Ranking nanobody variants against a TerD domain-containing protein

The target was a TerD domain-containing protein, with this sequence: MGVTLAKGGNVSLSKAAPNLTQVLVGLGWDARSTTGAPFDLDASALVCSSGRVLGDEWFVFYNQLKSPDGSIEHTGDNLTGEGDGDDESLLVDLSKVPAHCDKIVFPVSIHMADERGQTFGQVSNAFIRVVNQADGQELARYDLSEDASTETAMIFGELYRYQGEWKFRAVGQGYASGLRGIALDFGVNVS

The starting nanobody, numbered sequentially rather than by an antibody scheme, was: EVQLLESGGGEVQPGGSLRLSCAASGFTFKIHIMSWYRQAPGKQREWVSTIRLGGSTEYAESVKGRFTISRDNAKNTLYLQMSSLRAEDTAVYYCAKLNLLAKYGYPRPENYDYWGQGTLVTVKP

A model of the two together, with the target as the first chain:
């Protein structure tokens, strides 16, 4: 049975699913174009140690769909087929994640938001969930309830190691500086 | 600092071949989408070819089947193998680095944040 988290909450995935190795991180949203311009939202992942990506190749996003070791893959597809409403998904093989990685961060960003006058204030029903690929069980979910009228990117959640376990944390932190700001904060060379 | 240094240009007869190189430094070459552009005298800069991270390639219709873009990530080098050259291919050829966060909306020059100085290719009439 999965856990629905409030902002800042966390849960042990390893305790919920012993022998967990492969998860699907599903992300979804409803974006309404009340001004005519379509929304272009993208999910991504930042694979980190001590608050910084392991290297630029560990930023998994629309231009770099796989991590170097294949531990993280951006598919974009709804792999469950259950009508769960995931708009994008990332596959994570926890057994392949480098030992020195302590955290994987999952932002969602609005592409060309400033040019189109778009913010997360126009996005509803946003969520992140973690699914055990072995049996399709949803292990954790966070439904974002933030009124982010100035933000153009949001960190939805993160997977992290703690005391030999994998855990999930609901984050919900917004960035007015978009994906660029998030990438810079985590040490991606965005030149 | 980002540097892109093209080489391999020169004069060639029609039907001939040249291989251009672009030595890259100051950024993580292997995760960047890279392109070749060219500019003939008095003309606008024209997209030639793009190579993505997974090795997929695209070409302008005018060069398709004659030019091959490739990269060597170990040497941080982008290549353009040109064959069956025509007088219309005479131009200065530029190596260009796509901004990391620019979404694939190819090919828009404003999305490239660094350009080389260019190498001249002259195809004799």
């Amino acid at each position: 049975m999965g856990v629905t988290l409030a902002k800042g909450g966390n849960v042990s995935l390893s305790k919920a699913a012993p022998n967990l190795t492969q998860v699907l991180v599903g992300l979804g949203w409803d974006a309404r174009s009340t001004t005519g311009a379509p929304f272009d939202l993208d999910a991504s992942a930042l694979v980190c140690s001590s608050g910084r990506v392991l290297g630029d190749e560990w930023f998994v996003f629309y231009n770099q769909l796989k991590s170097p070791d294949g531990s993280i893959e951006h598919t974009g597809d709804n792999l469950t087929g259950e009508g769960d409403g995931d708009d994008e998904s990332l596959l994570v093989d926890l057994s392949k994640v480098p030992a020195h990685c302590d955290k994987i961060v999952f932002p969602v960003s609005i592409h060309m938001a400033d040019e189109r006058g778009q913010t997360f204030g126009q996005v509803s029903n946003a969520f992140i969930r973690v699914v055990n690929q072995a049996d399709g069980q949803e292990l954790a979910r966070y439904d974002l309830s933030e009124d982010a009228s100035t933000e153009t990117a949001m960190i939805f959640g993160e997977l992290y190691r703690y005391q030999g376990e994998w855990k999930f944390r609901a984050v919900g932190q917004g960035y007015a500086s978009g994906l660029r700001g998030i990438a810079l904060d985590f040490g991606v060379n965005v030149s | 600092e980002v540097q892109l240094l093209e080489s391999g240009g020169g004069e060639v007869q029609p039907g001939g071949s040249l291989r251009l190189s672009c030595a890259a430094s100051g950024f993580t070459f292997k995760i960047h989408i890279m392109s070749w552009y060219r500019q003939a005298p008095g003309k606008q800069r024209e997209w030639v070819s793009t190579i993505r991270l997974g090795g997929s390639t695209e070409y302008a219709e005018s060069v398709k089947g004659r030019f091959t873009i490739s990269r060597d990530n170990a040497k941080n080098t982008l290549y353009l193998q040109m064959s069956s050259l025509r007088a219309e291919d005479t131009a200065v050829y530029y190596c260009a680095k796509l901004n990391l966060l620019a979404k694939y909306g190819y090919p828009r020059p404003e999305n490239y944040d660094y350009w080389g100085q260019g190498t001249l290719v002259t195809v004799k009439p």

All the structures and outcomes below reflect how a prediction model saw the interface, and none was measured in a laboratory.

The first variant carried A102M in the nanobody's CDR3 and performed about as well as the starting design in silico. A102 hydrogen-bonded to target N63 through its backbone, and methionine kept that bond, which does not require a particular side chain. The longer residue gained no contact, while binder I33 lost its contact with N63. The starting design remained the parent, the best design so far and the basis for the next variant.

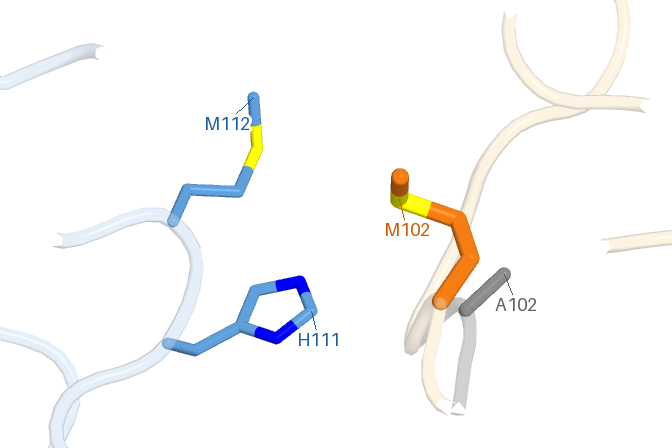
A102M is shown near target H111 and M112, with the old side chain in gray, the new one in orange and target residues in blue. The close-ups each come from a single predicted structure, whose polar contacts are dashed; the text counts only contacts that most of the models share.

Combining I33L in CDR1 with K103Y in CDR3 gave what was expected to be a weaker binder. In the parent, I33 touched target N63, while K103 formed salt bridges with target D40 and D42 and lay against Y62 and H111. The variant could not be placed reliably on the target. Losing the positive charge beside two aspartates was a plausible cause, although the effect of I33L could not be separated from it.

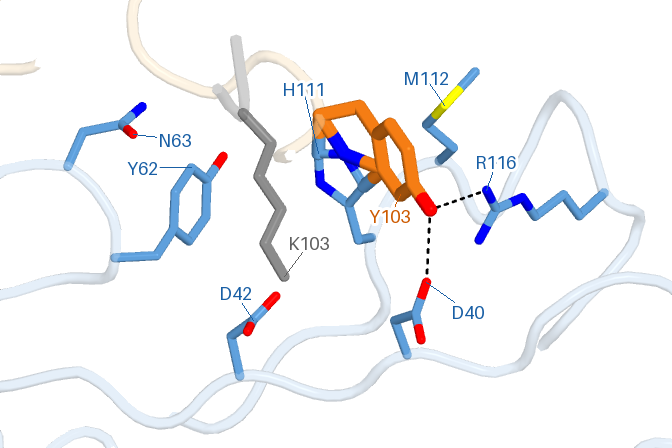
K103Y is shown with target D40, D42, Y62 and H111.

With L101F in CDR3, the next variant outperformed the parent in silico by a wide margin. Leucine had rested against target F59 and the helix residues L179 and R180, with a backbone hydrogen bond to Y62. Phenylalanine kept all of these and also reached target V190, suggesting that its larger ring filled this mostly hydrophobic site better. Binder H32 also gained a hydrogen bond to the backbone of target S191. This variant became the parent.

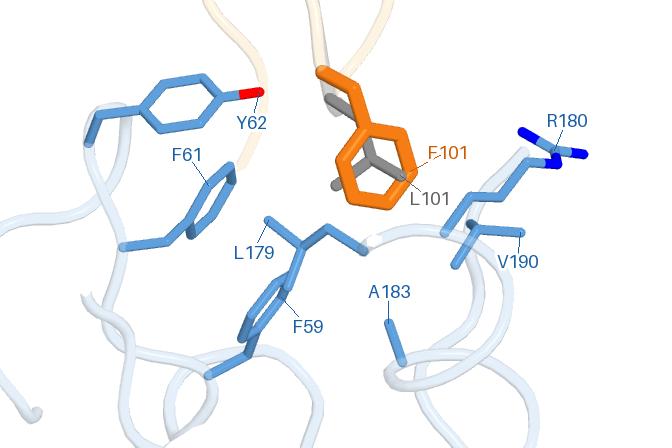
L101F is shown among target F59, L179, R180 and V190.

The CDR3 mutation K97Y was expected to make a much weaker binder. K97 had donated a hydrogen bond to the backbone of target S191, and with tyrosine no dependable binding arrangement emerged. A rigid ring probably could not reproduce the reach of lysine's flexible chain and terminal amine, so K97 stayed.

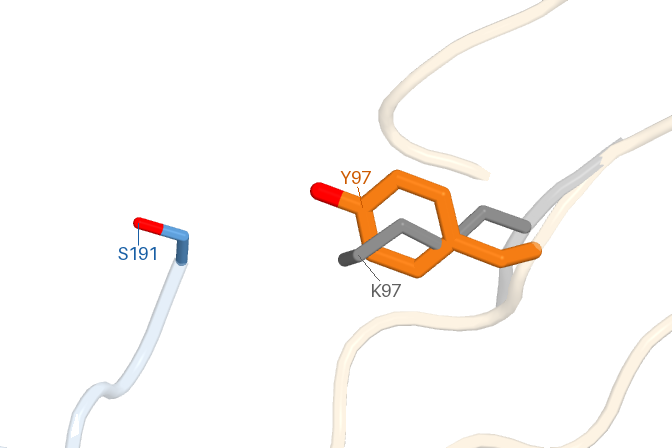
K97Y is overlaid on the parent's pose beside target S191.

A variant pairing H32Q in CDR1 with K103N in CDR3 underperformed heavily in silico. It replaced both the histidine that bonded to the backbone of target S191 and the lysine that bridged to target D40 and D42, and its position on the target was uncertain. Short, neutral asparagine cannot form salt bridges, which again hinted at a need for charge at 103, but H32Q may have contributed too.

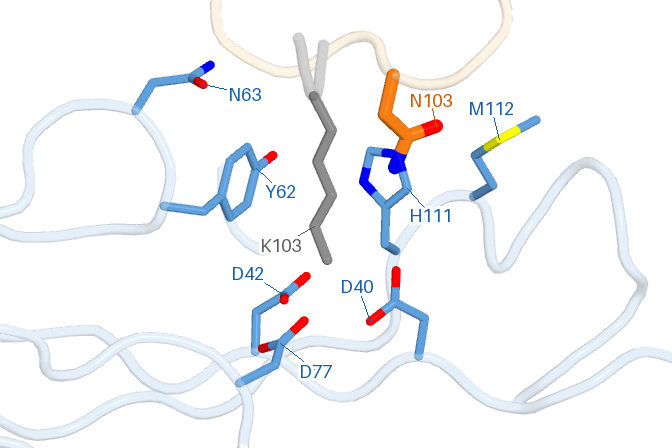
K103N is overlaid on the parent's pose with target D40, D42, Y62 and H111.

In CDR2, L53T yielded a design expected to be a stronger binder. Leucine had leaned against target Q64, whereas threonine hydrogen-bonded to the backbone of target N63. A small hydroxyl-bearing side chain seemed to suit this polar loop better than a purely hydrophobic one. The mutation joined L101F in the parent.

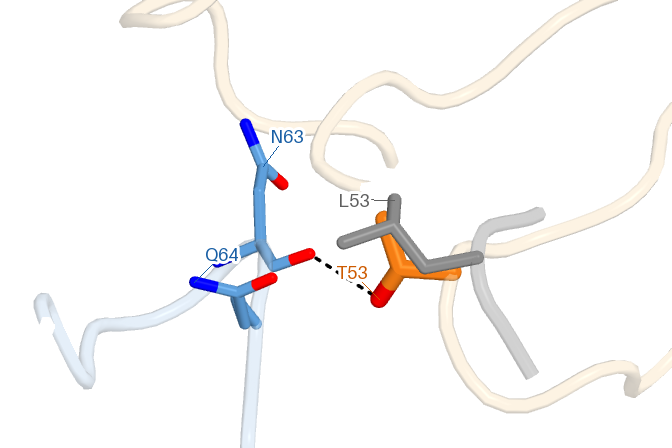
L53T is shown beside target N63 and Q64.

Next came T28K in CDR1 with F101V in CDR3, and this pair greatly underperformed the parent in silico. T28 had touched and hydrogen-bonded to target D56, and F101 had spanned target F59, L179, R180 and V190. The model found no convincing placement for the variant. Valine was probably too short to fill the phenylalanine's site, though exchanging the threonine hydroxyl for a long lysine could also have mattered.

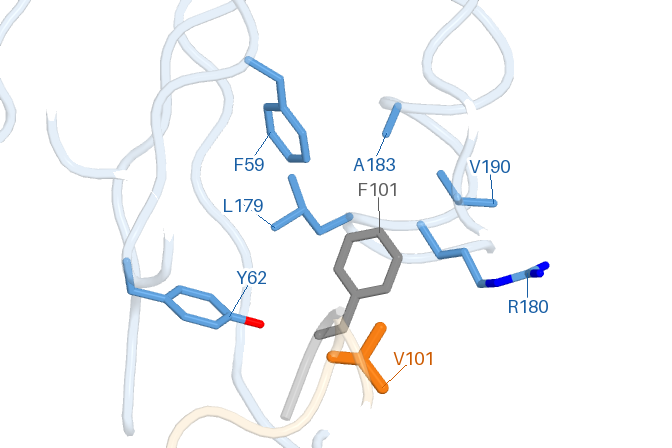
F101V is overlaid on the parent's pose among target F59, L179, R180 and V190.

The A102Y variant was expected to be a weaker binder than the parent. Tyrosine preserved the backbone hydrogen bond to target N63 and added a contact with target M112, so the contacts did not explain the decline. Taken with A102M, it showed that neither larger side chain helped here, even when one touched more of the target. Alanine was retained.

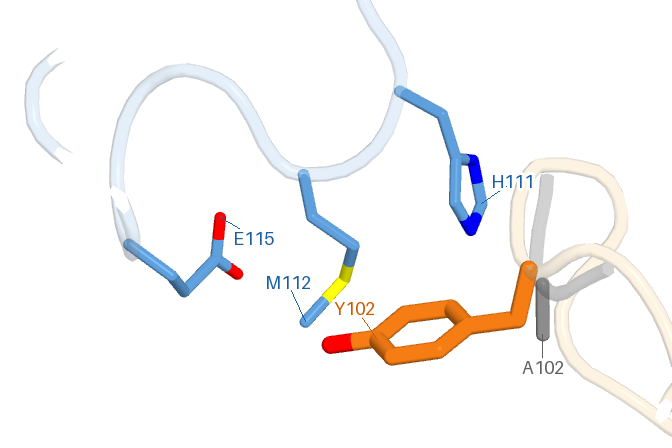
A102Y is shown near target H111, M112 and E115.

On its own, F101Y underperformed sharply in silico. The mutation added only a hydroxyl to the ring that had sat among target F59, L179, R180 and V190, yet the predicted complex became unreliable. The site may have lacked either room for that group or a hydrogen-bond partner to offset the cost of burying it.

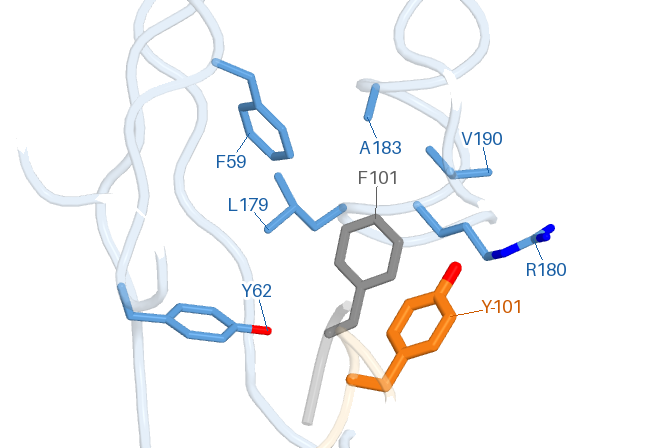
F101Y is overlaid on the parent's pose with target F59, L179, A183 and V190.

At the same position, F101Q was expected to give a far weaker binder. No trustworthy arrangement was available to compare with the parent's contacts. Glutamine has reasonable length, but it offers a polar amide in place of a broad nonpolar face, which likely made it a poor partner for target F59, L179 and V190. The parent kept F101.

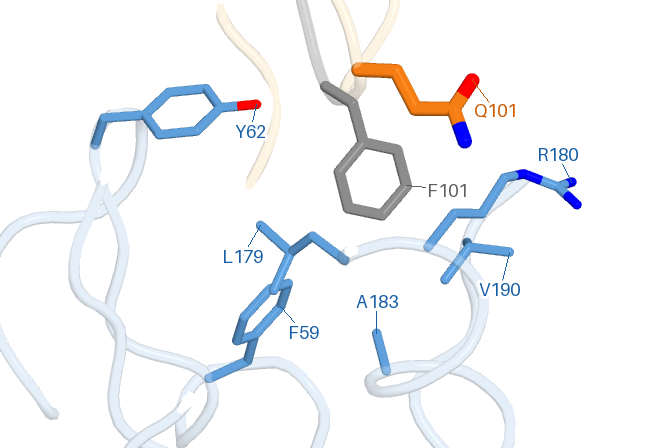
F101Q is overlaid on the parent's pose with target F59, L179, R180 and V190.

Together, I31T in CDR1 and Y104N in CDR3 outperformed the parent in silico. Threonine touched the same polar target residues as isoleucine had: D56, E57 and Q64. Y104 had only grazed target N63, and asparagine made no consistent contact at all. Next door, binder K103 now nestled against target D42 as well as forming a salt bridge with it. That closer fit may have helped, but this variant alone could not show which mutation mattered. Both were carried forward.

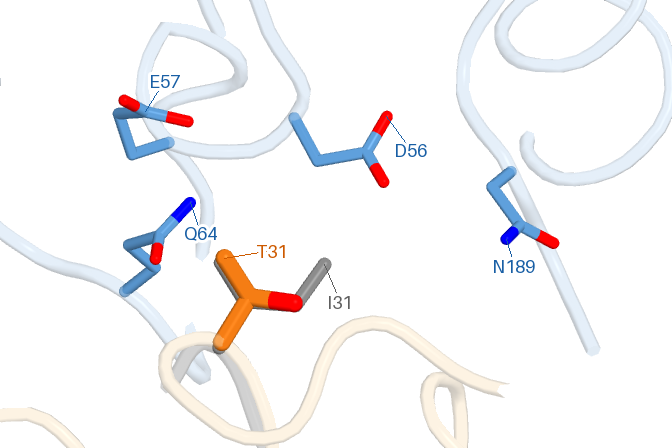
I31T is shown with target D56, E57 and Q64.

The reversal T31I left the design roughly level with the new parent in silico. Either side chain lay against target D56, E57 and Q64, perhaps because both have a similar branched shape near the backbone. Since this variant still held N104, the comparison pointed to Y104N as the main source of the previous gain, possibly through an indirect effect on the CDR3 loop. The parent retained T31.

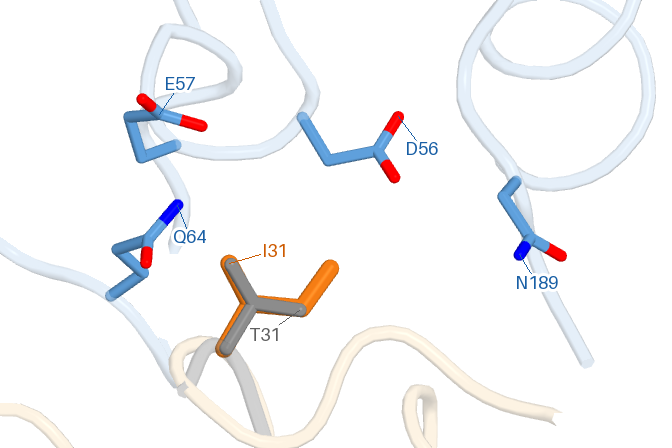
T31I is shown with target D56, E57 and Q64.

A variant with K30M in CDR1 and F101Y in CDR3 was expected to be a much weaker binder. Neutral methionine could not keep the salt bridge from K30 to target E57, and tyrosine again brought a hydroxyl to the hydrophobic site. How the variant would sit was unclear. F101Y had already caused a large drop by itself and could account for this one, leaving the importance of K30 unresolved.

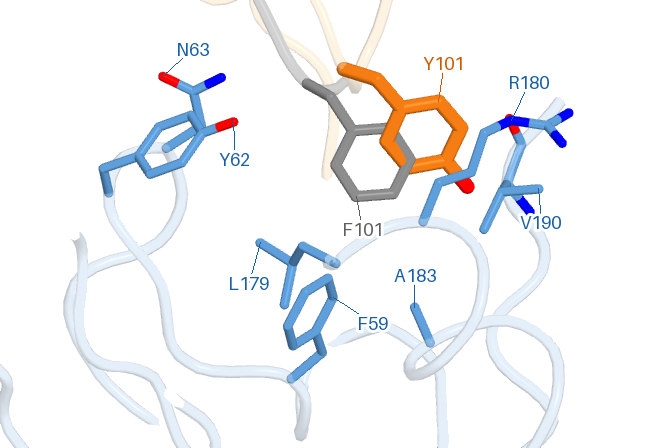
F101Y is overlaid on the parent's pose near target F59, Y62, L179 and V190.

T28S in CDR1 made little difference in silico. Serine, like threonine, touched target D56 and hydrogen-bonded to it. This suggested that the hydroxyl common to both was enough for the interaction and that threonine's methyl group added little. The parent was unchanged.

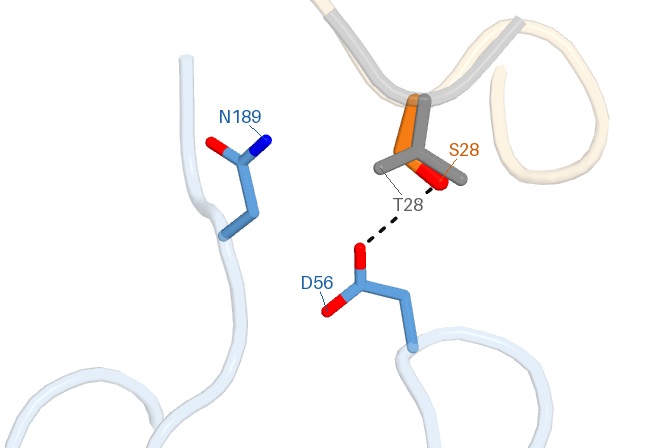
T28S is shown beside target D56 and N189.

Two CDR3 mutations, L100Y and K103I, produced a variant that underperformed by a large margin in silico. Y100 kept leucine's contacts with target F61 and V190 and its backbone hydrogen bond to N63, and also reached F59. I103 touched target H111 and M112, but lost the contact with Y62 and the salt bridges to D40 and D42. Elsewhere, binder K30 and F101 gained close contacts with target E57 and F61, respectively, while binder T28 fitted less snugly against D56. The lost charge pairing was the likeliest explanation, consistent with the other K103 replacements, although a penalty from L100Y could not be excluded.

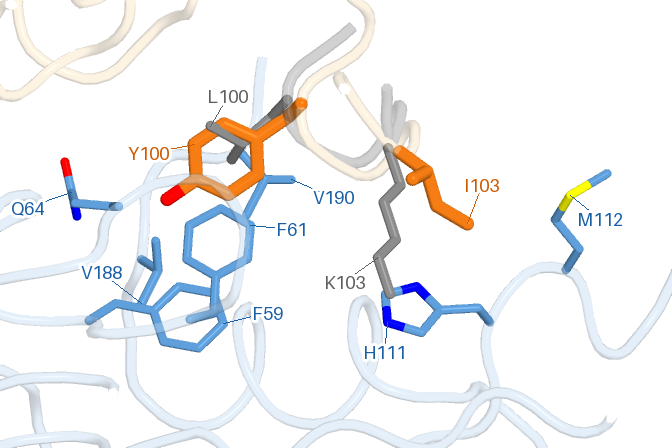
L100Y and K103I are shown with target F59, F61, H111, M112 and V190.

The best design overall carried I31T, L53T, L101F and Y104N. Its interface was predicted with confidence, and it was expected to be a much stronger binder than the starting nanobody. Its sequence was: EVQLLESGGGEVQPGGSLRLSCAASGFTFKTHIMSWYRQAPGKQREWVSTIRTGGSTEYAESVKGRFTISRDNAKNTLYLQMSSLRAEDTAVYYCAKLNLFAKNGYPRPENYDYWGQGTLVTVKP

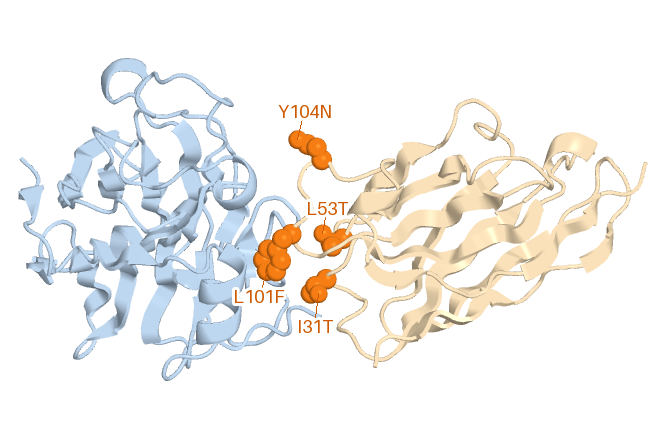
The final complex is shown with the target in pale blue, the binder in pale orange and the side chains changed by I31T, L53T, L101F and Y104N as orange spheres.

Against this target, the predictions favored a CDR3 that combined hydrophobic fit with positive charge. Phenylalanine was the best residue tried at binder position 101, facing target F59, L179, R180 and V190, while binder L100 covered target F61 and V190. Lysine at 103 matched target D40 and D42, and every variant lacking it underperformed, though each also carried a second mutation. Lysine at 97 reached the backbone of target S191, and the backbone of binder residues 100 to 102 hydrogen-bonded to target Y62 and N63.

Around that core, the predictions favored modest side chains: threonine at 53 for the backbone of target N63, threonine or serine at 28 for target D56, and asparagine over tyrosine at 104. Position 31 accepted threonine or isoleucine, alanine sufficed at 102, and K30 supplied a salt bridge to target E57 whose value was never isolated. The predictions argued against tyrosine or glutamine at 101 and tyrosine at 97 or 102, and, less certainly, against shrinking 101 to valine or removing the charge at 103.